Mutating a nanobody against Cas2

The target was the bacterial CRISPR-associated endoribonuclease Cas2.

Target sequence: MDATWFVVVSYDISDDARRNQAAQLLLDYGVRVQRSVYECRLDADAFARMKARLETIIDWETDSVRYYFLCRRCEDRTETSGQGRPPMGEPASVVI

Starting nanobody, numbered sequentially along the chain: EVQLVESGGGLVQAGGSLRLSCVASGIVSNFNALAWYRQPPGNERDWVATIVGNMLFYADSVKGRFTVSRDNAKNTLYLQMNSLEPEDTATYYCWDYIQEIWGQGTLVTVSS

Backbone model:
């Protein structure tokens, strides 16, 4: 098992205050790639802390959060259309 | 108020096994994100294993030898330690990511 994982976090939060709190929290862990989608590189401790903090913010009856762990091959197959940014890569993997 | 109490530590010979428990006292509404850490004598506290939801994560040094599990009915976190080595000697602590609290620790000593 790798020391870190690539985790895509997607949320559906209708309340403005809770949504803003979730967004600010997720900036501590990753990069916003869509309005409600973040890409994060996390070790186990960071993922557990992030998930625990999100669970204190959301309303369990109306809100939802999904966490997708992508394997390395699956990261390479991510496609975008329109004004999208490629998946957050490792610093040494920049392509012109 | 929630408190975590570890138990099951003791003296064991190298190659032996030991099972640690961490019991949450008080009313626990969410016992879903937990970890084991250990502090070897004279050293900093090191991460051992994490359970969050149904996901399990292990430090490379314990992978294959240690197993973490949880019994939500008993609000108890377990650490099964097999094939113990002298380097596993430490005070073992449980951590609750949601409550942000530590247990008091239980000492494990592995003799050669």
């Amino acid at each position: 098992m790798d020391a870190t994982w690539f985790v895509v976090v997607s949320y559906d939060i209708s309340d403005d205050a809770r949504r803003n709190q979730a967004a600010q929290l997720l900036l501590d862990y990753g990069v916003r790639v869509q309005r409600s989608v973040y890409e994060c590189r996390l070790d186990a401790d960071a993922f557990a802390r992030m998930k625990a903090r999100l669970e204190t913010i959301i309303d369990w009856e109306t809100d939802s959060v999904r966490y997708y762990f992508l394997c390395r091959r699956c990261e390479d197959r991510t496609e975008t259309s329109g004004q999208g940014r490629p998946p957050m890569g490792e610093p040494a993997s920049v392509v012109i | 108020e929630v408190q975590l109490v570890e138990s099951g530590g003791g003296l064991v010979q190298a190659g032996g096994s030991l099972r640690l428990s961490c019991v949450a006292s008080g009313i626990v509404s969410n016992f879903n994100a937990l970890a084991w850490y250990r502090q070897p004598p004279g050293n900093e506290r090191d991460w051992v294993a994490t359970i969050v939801g149904n996901m399990l994560f292990y430090a490379d040094s314990v992978k294959g030898r240690f197993t973490v599990s949880r019994d939500n009915a008993k609000n108890t976190l377990y650490l099964q330690m097999n094939s113990l080595e002298p380097e596993d000697t430490a005070t073992y602590y449980c951590w609750d990511y949601i409550q942000e609290i530590w247990g008091q620790g239980t000492l494990v000593t592995v003799s050669s």

All structures and effects on binding described here were computed, not measured.

The Y97R mutant was set against the starting design, and its predicted binding was far inferior. The binder's Y97, in CDR3, had hydrogen-bonded to the target's D45 and lain against A48 and R49. The mutant could not be placed reliably. Arginine might have paired with D45, but it lacked the ring and would have brought a positive charge near R49.

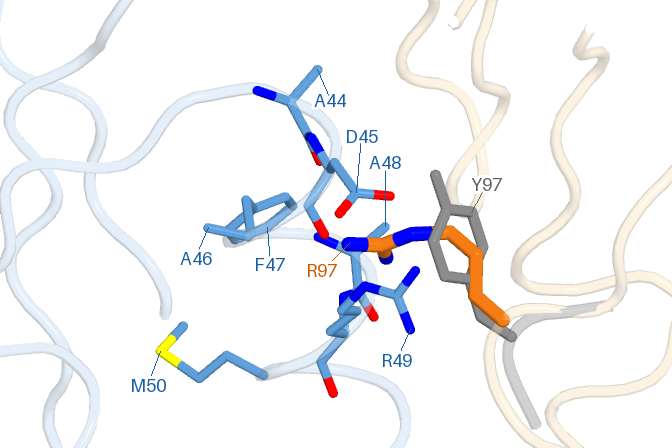
Y97R overlaid on the parent's pose near the target's D45, A48 and R49, with the old side chain gray, the new one orange and target residues blue. In every panel, a dashed line is a polar contact in that particular model; the text counts only contacts that most of the models share.

According to the prediction, A33N/M55L made the binder better at holding the target. In CDR1, A33 had made no steady contact, whereas N33 hydrogen-bonded to the target's K51 and E55. In CDR2, L55 kept methionine's contacts with the target's F47 and F69, and the binder's F57 also reached F69. Neither mutation was tried alone, so the credit could not be divided. This mutant became the parent.

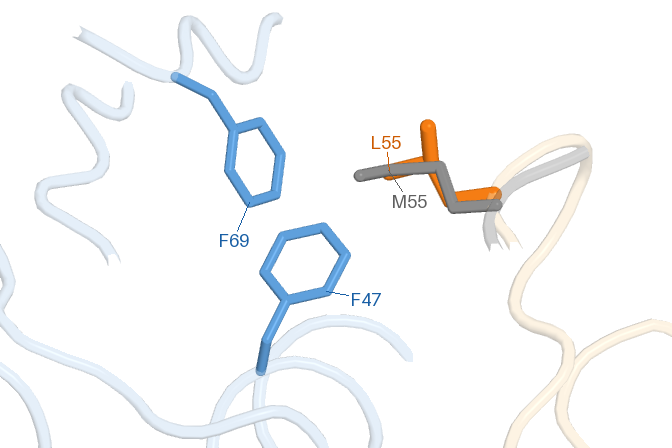
M55L beside the target's F47 and F69.

As a variant of that parent, T50S was a stronger predicted binder. The CDR2 threonine had only grazed the target's A48, and serine made no steady contact. The binder's Y97 also lost its hydrogen bond to the target's D45, so the contacts did not explain the gain. T50S was carried forward.

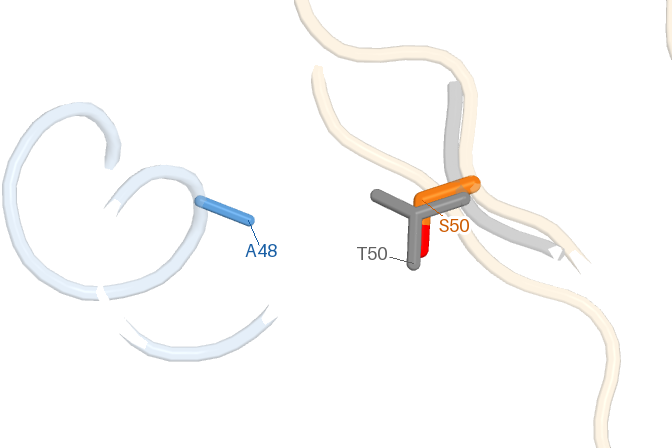
T50S beside the target's A48.

The computed call for N33R was a large loss. Asparagine's short amide, able to donate and accept hydrogen bonds, had linked the target's oppositely charged K51 and E55. Arginine gave no dependable pose, perhaps because it was too long and carried the same charge as K51.

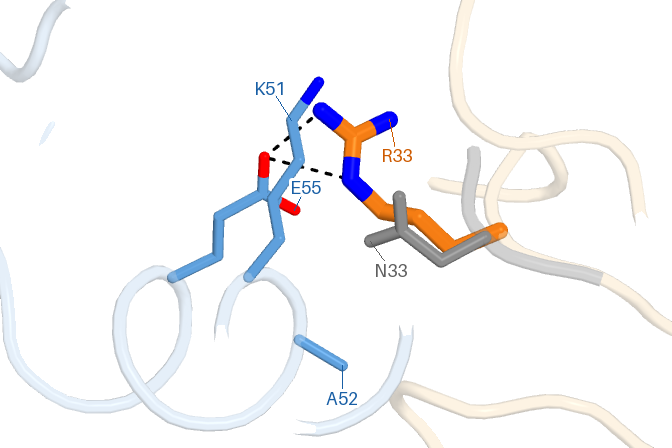
N33R near the target's K51, A52 and E55.

Once V52M was made, the modelled binder gripped the target far more loosely. The binder's V52, in CDR2, had nestled against the target's F47, A48 and K51. The mutant's position was uncertain, suggesting that a longer side chain did not fit even when hydrophobic.

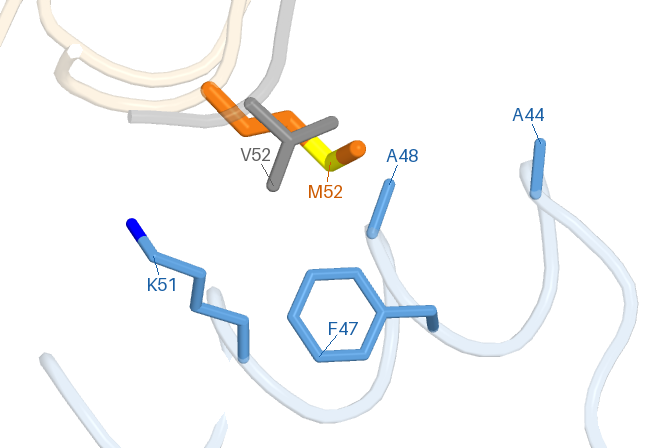
V52M near the target's F47, A48 and K51.

On this prediction, F57Y/Y97F made binding much weaker. The binder's F57, in CDR2, had covered the target's W5, A44, F47 and F69, while Y97 had rested on A48 and R49. No reliable complex emerged. Adding a hydroxyl at a nonpolar patch or removing one near the target's D45 could each have been responsible.

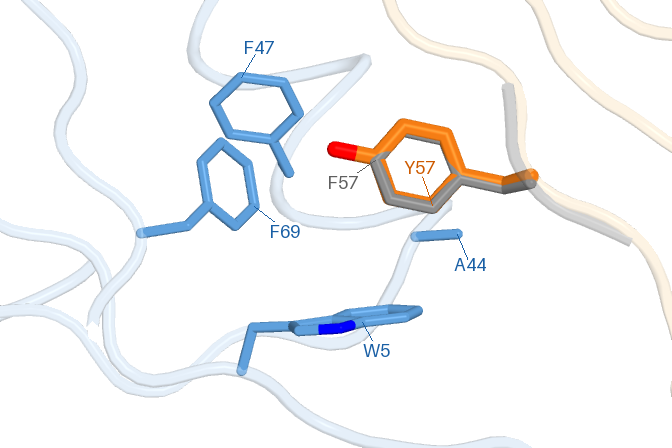
F57Y overlaid on the parent's pose near the target's W5, A44, F47 and F69.

F57V was compared with the parent, and its computed binding was far poorer. Valine still touched the target's W5 and A44 but no longer reached F47 or F69. The binder also lost the hydrogen bonds from its N30 to E55 and its N33 to K51. The ring seemed necessary to span the aromatic patch, and may have steadied CDR1 too.

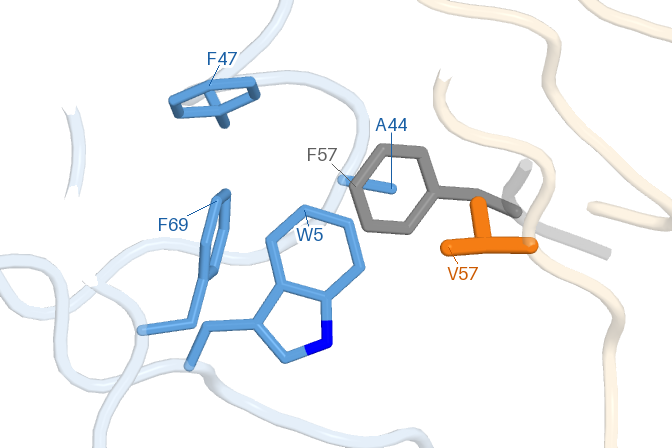
F57V beside the target's W5, A44, F47 and F69.

The prediction had F57G/W95A holding the target much less well. Glycine removed the side chain that had covered the target's aromatic patch, and alanine replaced a CDR3 tryptophan that had only brushed the target's R49. The binding mode was left unresolved. This agreed with F57V, although losing W95 might also have disturbed the nanobody itself.

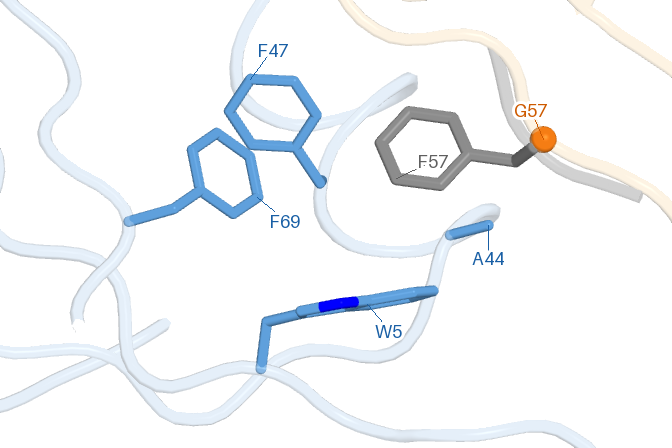
F57G overlaid on the parent's pose near the target's W5, A44, F47 and F69.

N30K was a weaker binder than the parent in the model. The CDR1 asparagine had hydrogen-bonded to the target's E55. Despite its complementary charge, lysine lay against the target's W60 instead, and the binder's I98 lost contact with T56. The short amide was apparently better placed to reach E55.

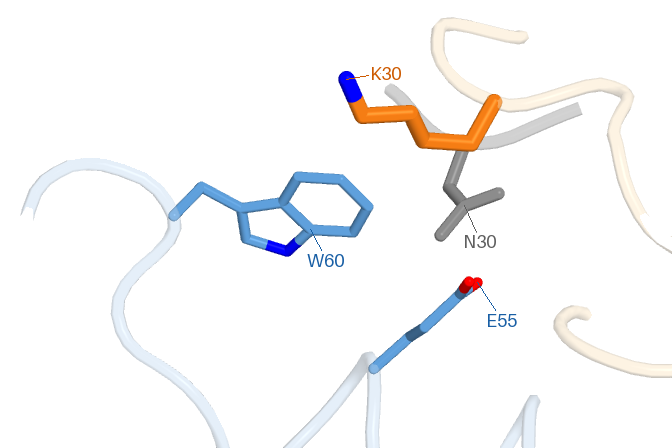
N30K beside the target's E55 and W60.

The predicted call for I98T was a gain. In CDR3, isoleucine had leaned on the target's A52 and T56, whereas threonine only skimmed A52. The neighbouring Y97, however, recovered its hydrogen bond to the target's D45 and packed against that residue. A smaller side chain may have let the tyrosine settle more favorably. This mutant became the parent.

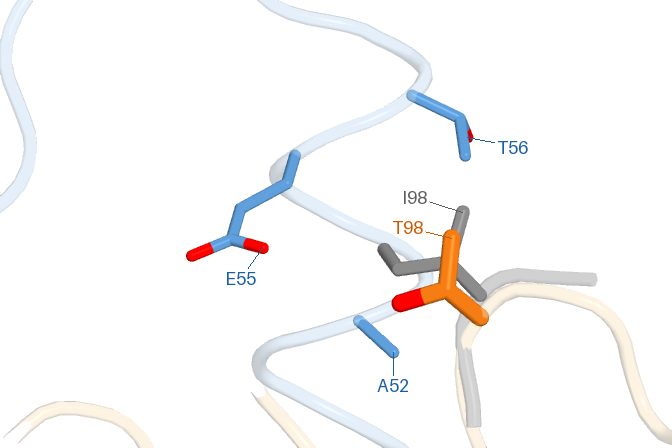
I98T beside the target's A52, E55 and T56.

With Y97L in place, the expected grip was much looser than the new parent's. Tyrosine had hydrogen-bonded to the target's D45 while lying along D45, A48 and R49. Leucine yielded no trustworthy pose, so hydrophobic bulk alone appeared insufficient.

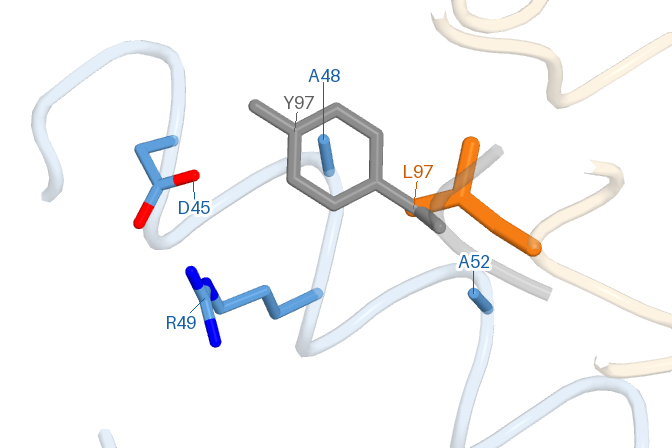
Y97L near the target's D45, A48, R49 and A52.

By the calculation, V52E made binding far weaker. Valine had fitted against the target's F47, A48 and K51, and the glutamate mutant found no clear placement. Any attraction to K51 was probably outweighed by crowding a longer, charged group against nonpolar surface. Together with V52M, this pointed to a need for a compact side chain.

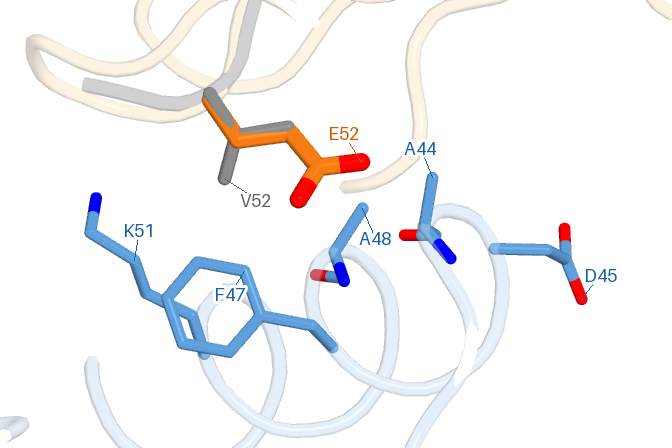
V52E overlaid on the parent's pose near the target's F47, A48 and K51.

Set against the parent, N33Y showed far inferior predicted binding. Like asparagine, tyrosine hydrogen-bonded to the target's K51 and E55 and touched A52, and it added packing against K51 and E55. Elsewhere, the binder's N30 lost its bond to E55 and its F57 lost contact with F69. The ring may have gained local contact at the cost of shifting the rest of the interface.

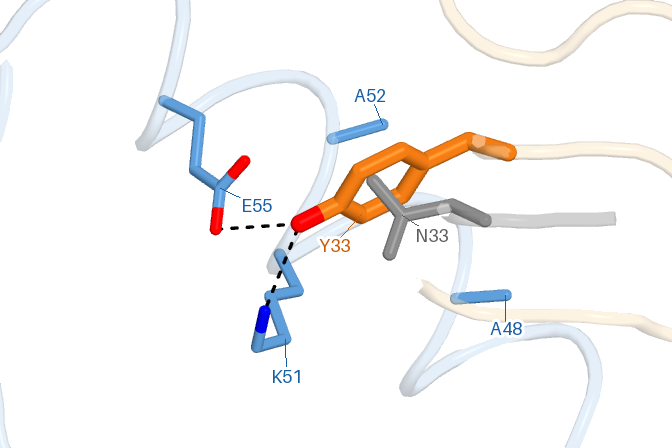
N33Y beside the target's A48, K51, A52 and E55.

According to the model, N33D/Y97M left the binder much worse at holding the target. Aspartate replaced the amide bonded to the target's K51 and E55 with a negative charge that could repel E55. Methionine lacked the ring and hydroxyl that had engaged the target's D45, A48 and R49. The pose was uncertain, and the two effects could not be separated.

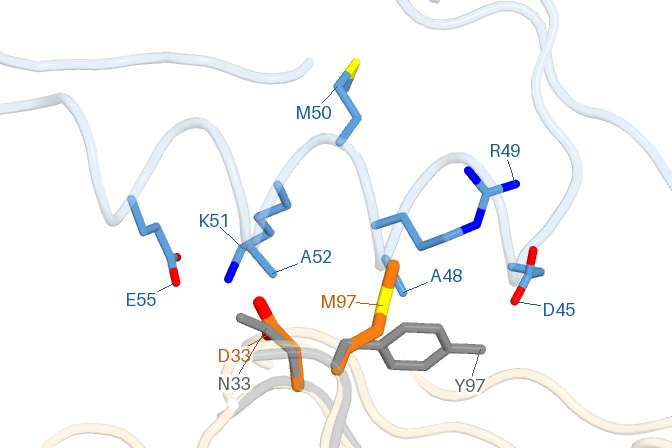
N33D/Y97M overlaid on the parent's pose near the target's D45, A48, R49, K51 and E55.

As a variant of the parent, G53F was a far weaker predicted binder. This CDR2 glycine had made only marginal contact with the target's K51, and the mutant had no convincing placement. The ring may have lacked room, or the loop may have needed a backbone shape that favored glycine.

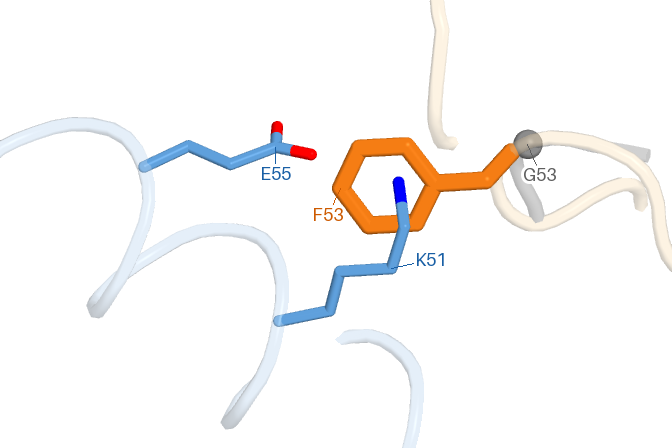
G53F overlaid on the parent's pose near the target's K51 and E55.

The modelled call for Y97V was a large loss. No reliable pose was obtained. Valine could not replace tyrosine's hydrogen bond to the target's D45, and was probably too short to cover A48 and R49.

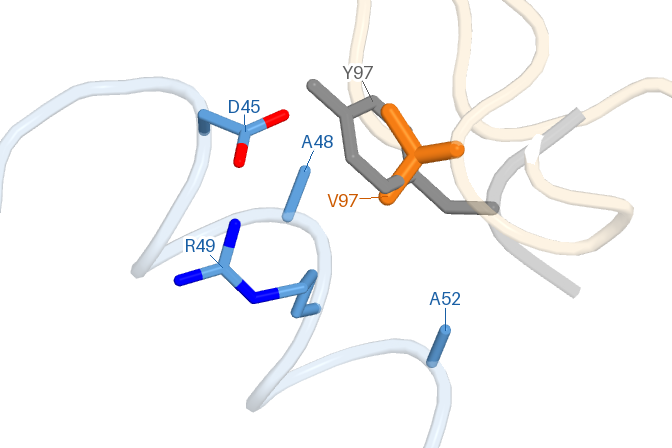
Y97V near the target's D45, A48, R49 and A52.

Once Y97S was made, the computed hold on the target was far looser. Serine retained a hydroxyl, but without the ring that had carried it to the target's D45 and lain against A48 and R49. The complex was again unresolved, suggesting that tyrosine's reach and flat surface mattered.

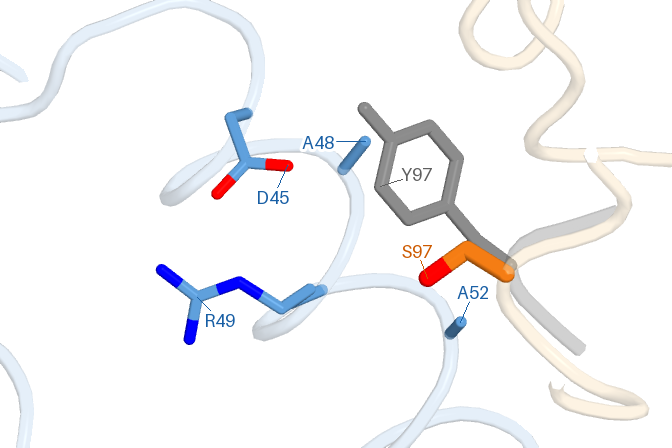
Y97S overlaid on the parent's pose near the target's D45, A48, R49 and A52.

The best design overall was A33N/T50S/M55L/I98T. It had a confidently modelled interface and was predicted to bind far better than the starting nanobody.

Final sequence: EVQLVESGGGLVQAGGSLRLSCVASGIVSNFNNLAWYRQPPGNERDWVASIVGNLLFYADSVKGRFTVSRDNAKNTLYLQMNSLEPEDTATYYCWDYTQEIWGQGTLVTVSS

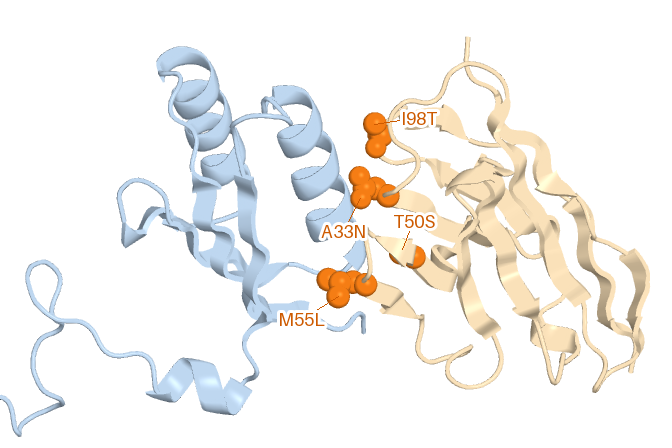
The final complex, with the target pale blue, the binder pale orange and side chains differing from the start as orange spheres.

The predictions favored a binder that covered the target's nonpolar patch and met the nearby charges with neutral hydrogen-bonding groups. On the nonpolar side, they favored phenylalanine at binder position 57, spanning the target's W5, A44, F47 and F69, and compact valine at 52, against F47, A48 and K51. The binder's L55 added cover over F47 and F69, although it was only tested together with N33.

On the polar side, short amides suited binder positions 30 and 33, with N30 meeting the target's E55 and N33 bridging K51 and E55. Tyrosine was favored at 97, bonding to the target's D45 and lying across A48 and R49. The binder's framework residues Y37 and W47, never mutated, contacted D45 and A44 respectively. Smaller polar side chains, serine at 50 and threonine at 98, were preferred despite making little direct contact.

The changes to avoid, on these predictions, were replacing the binder's Y97, shrinking F57, lengthening the side chain at 52, putting bulk at 33 or 53, and introducing long charged residues simply because an opposite charge lay nearby.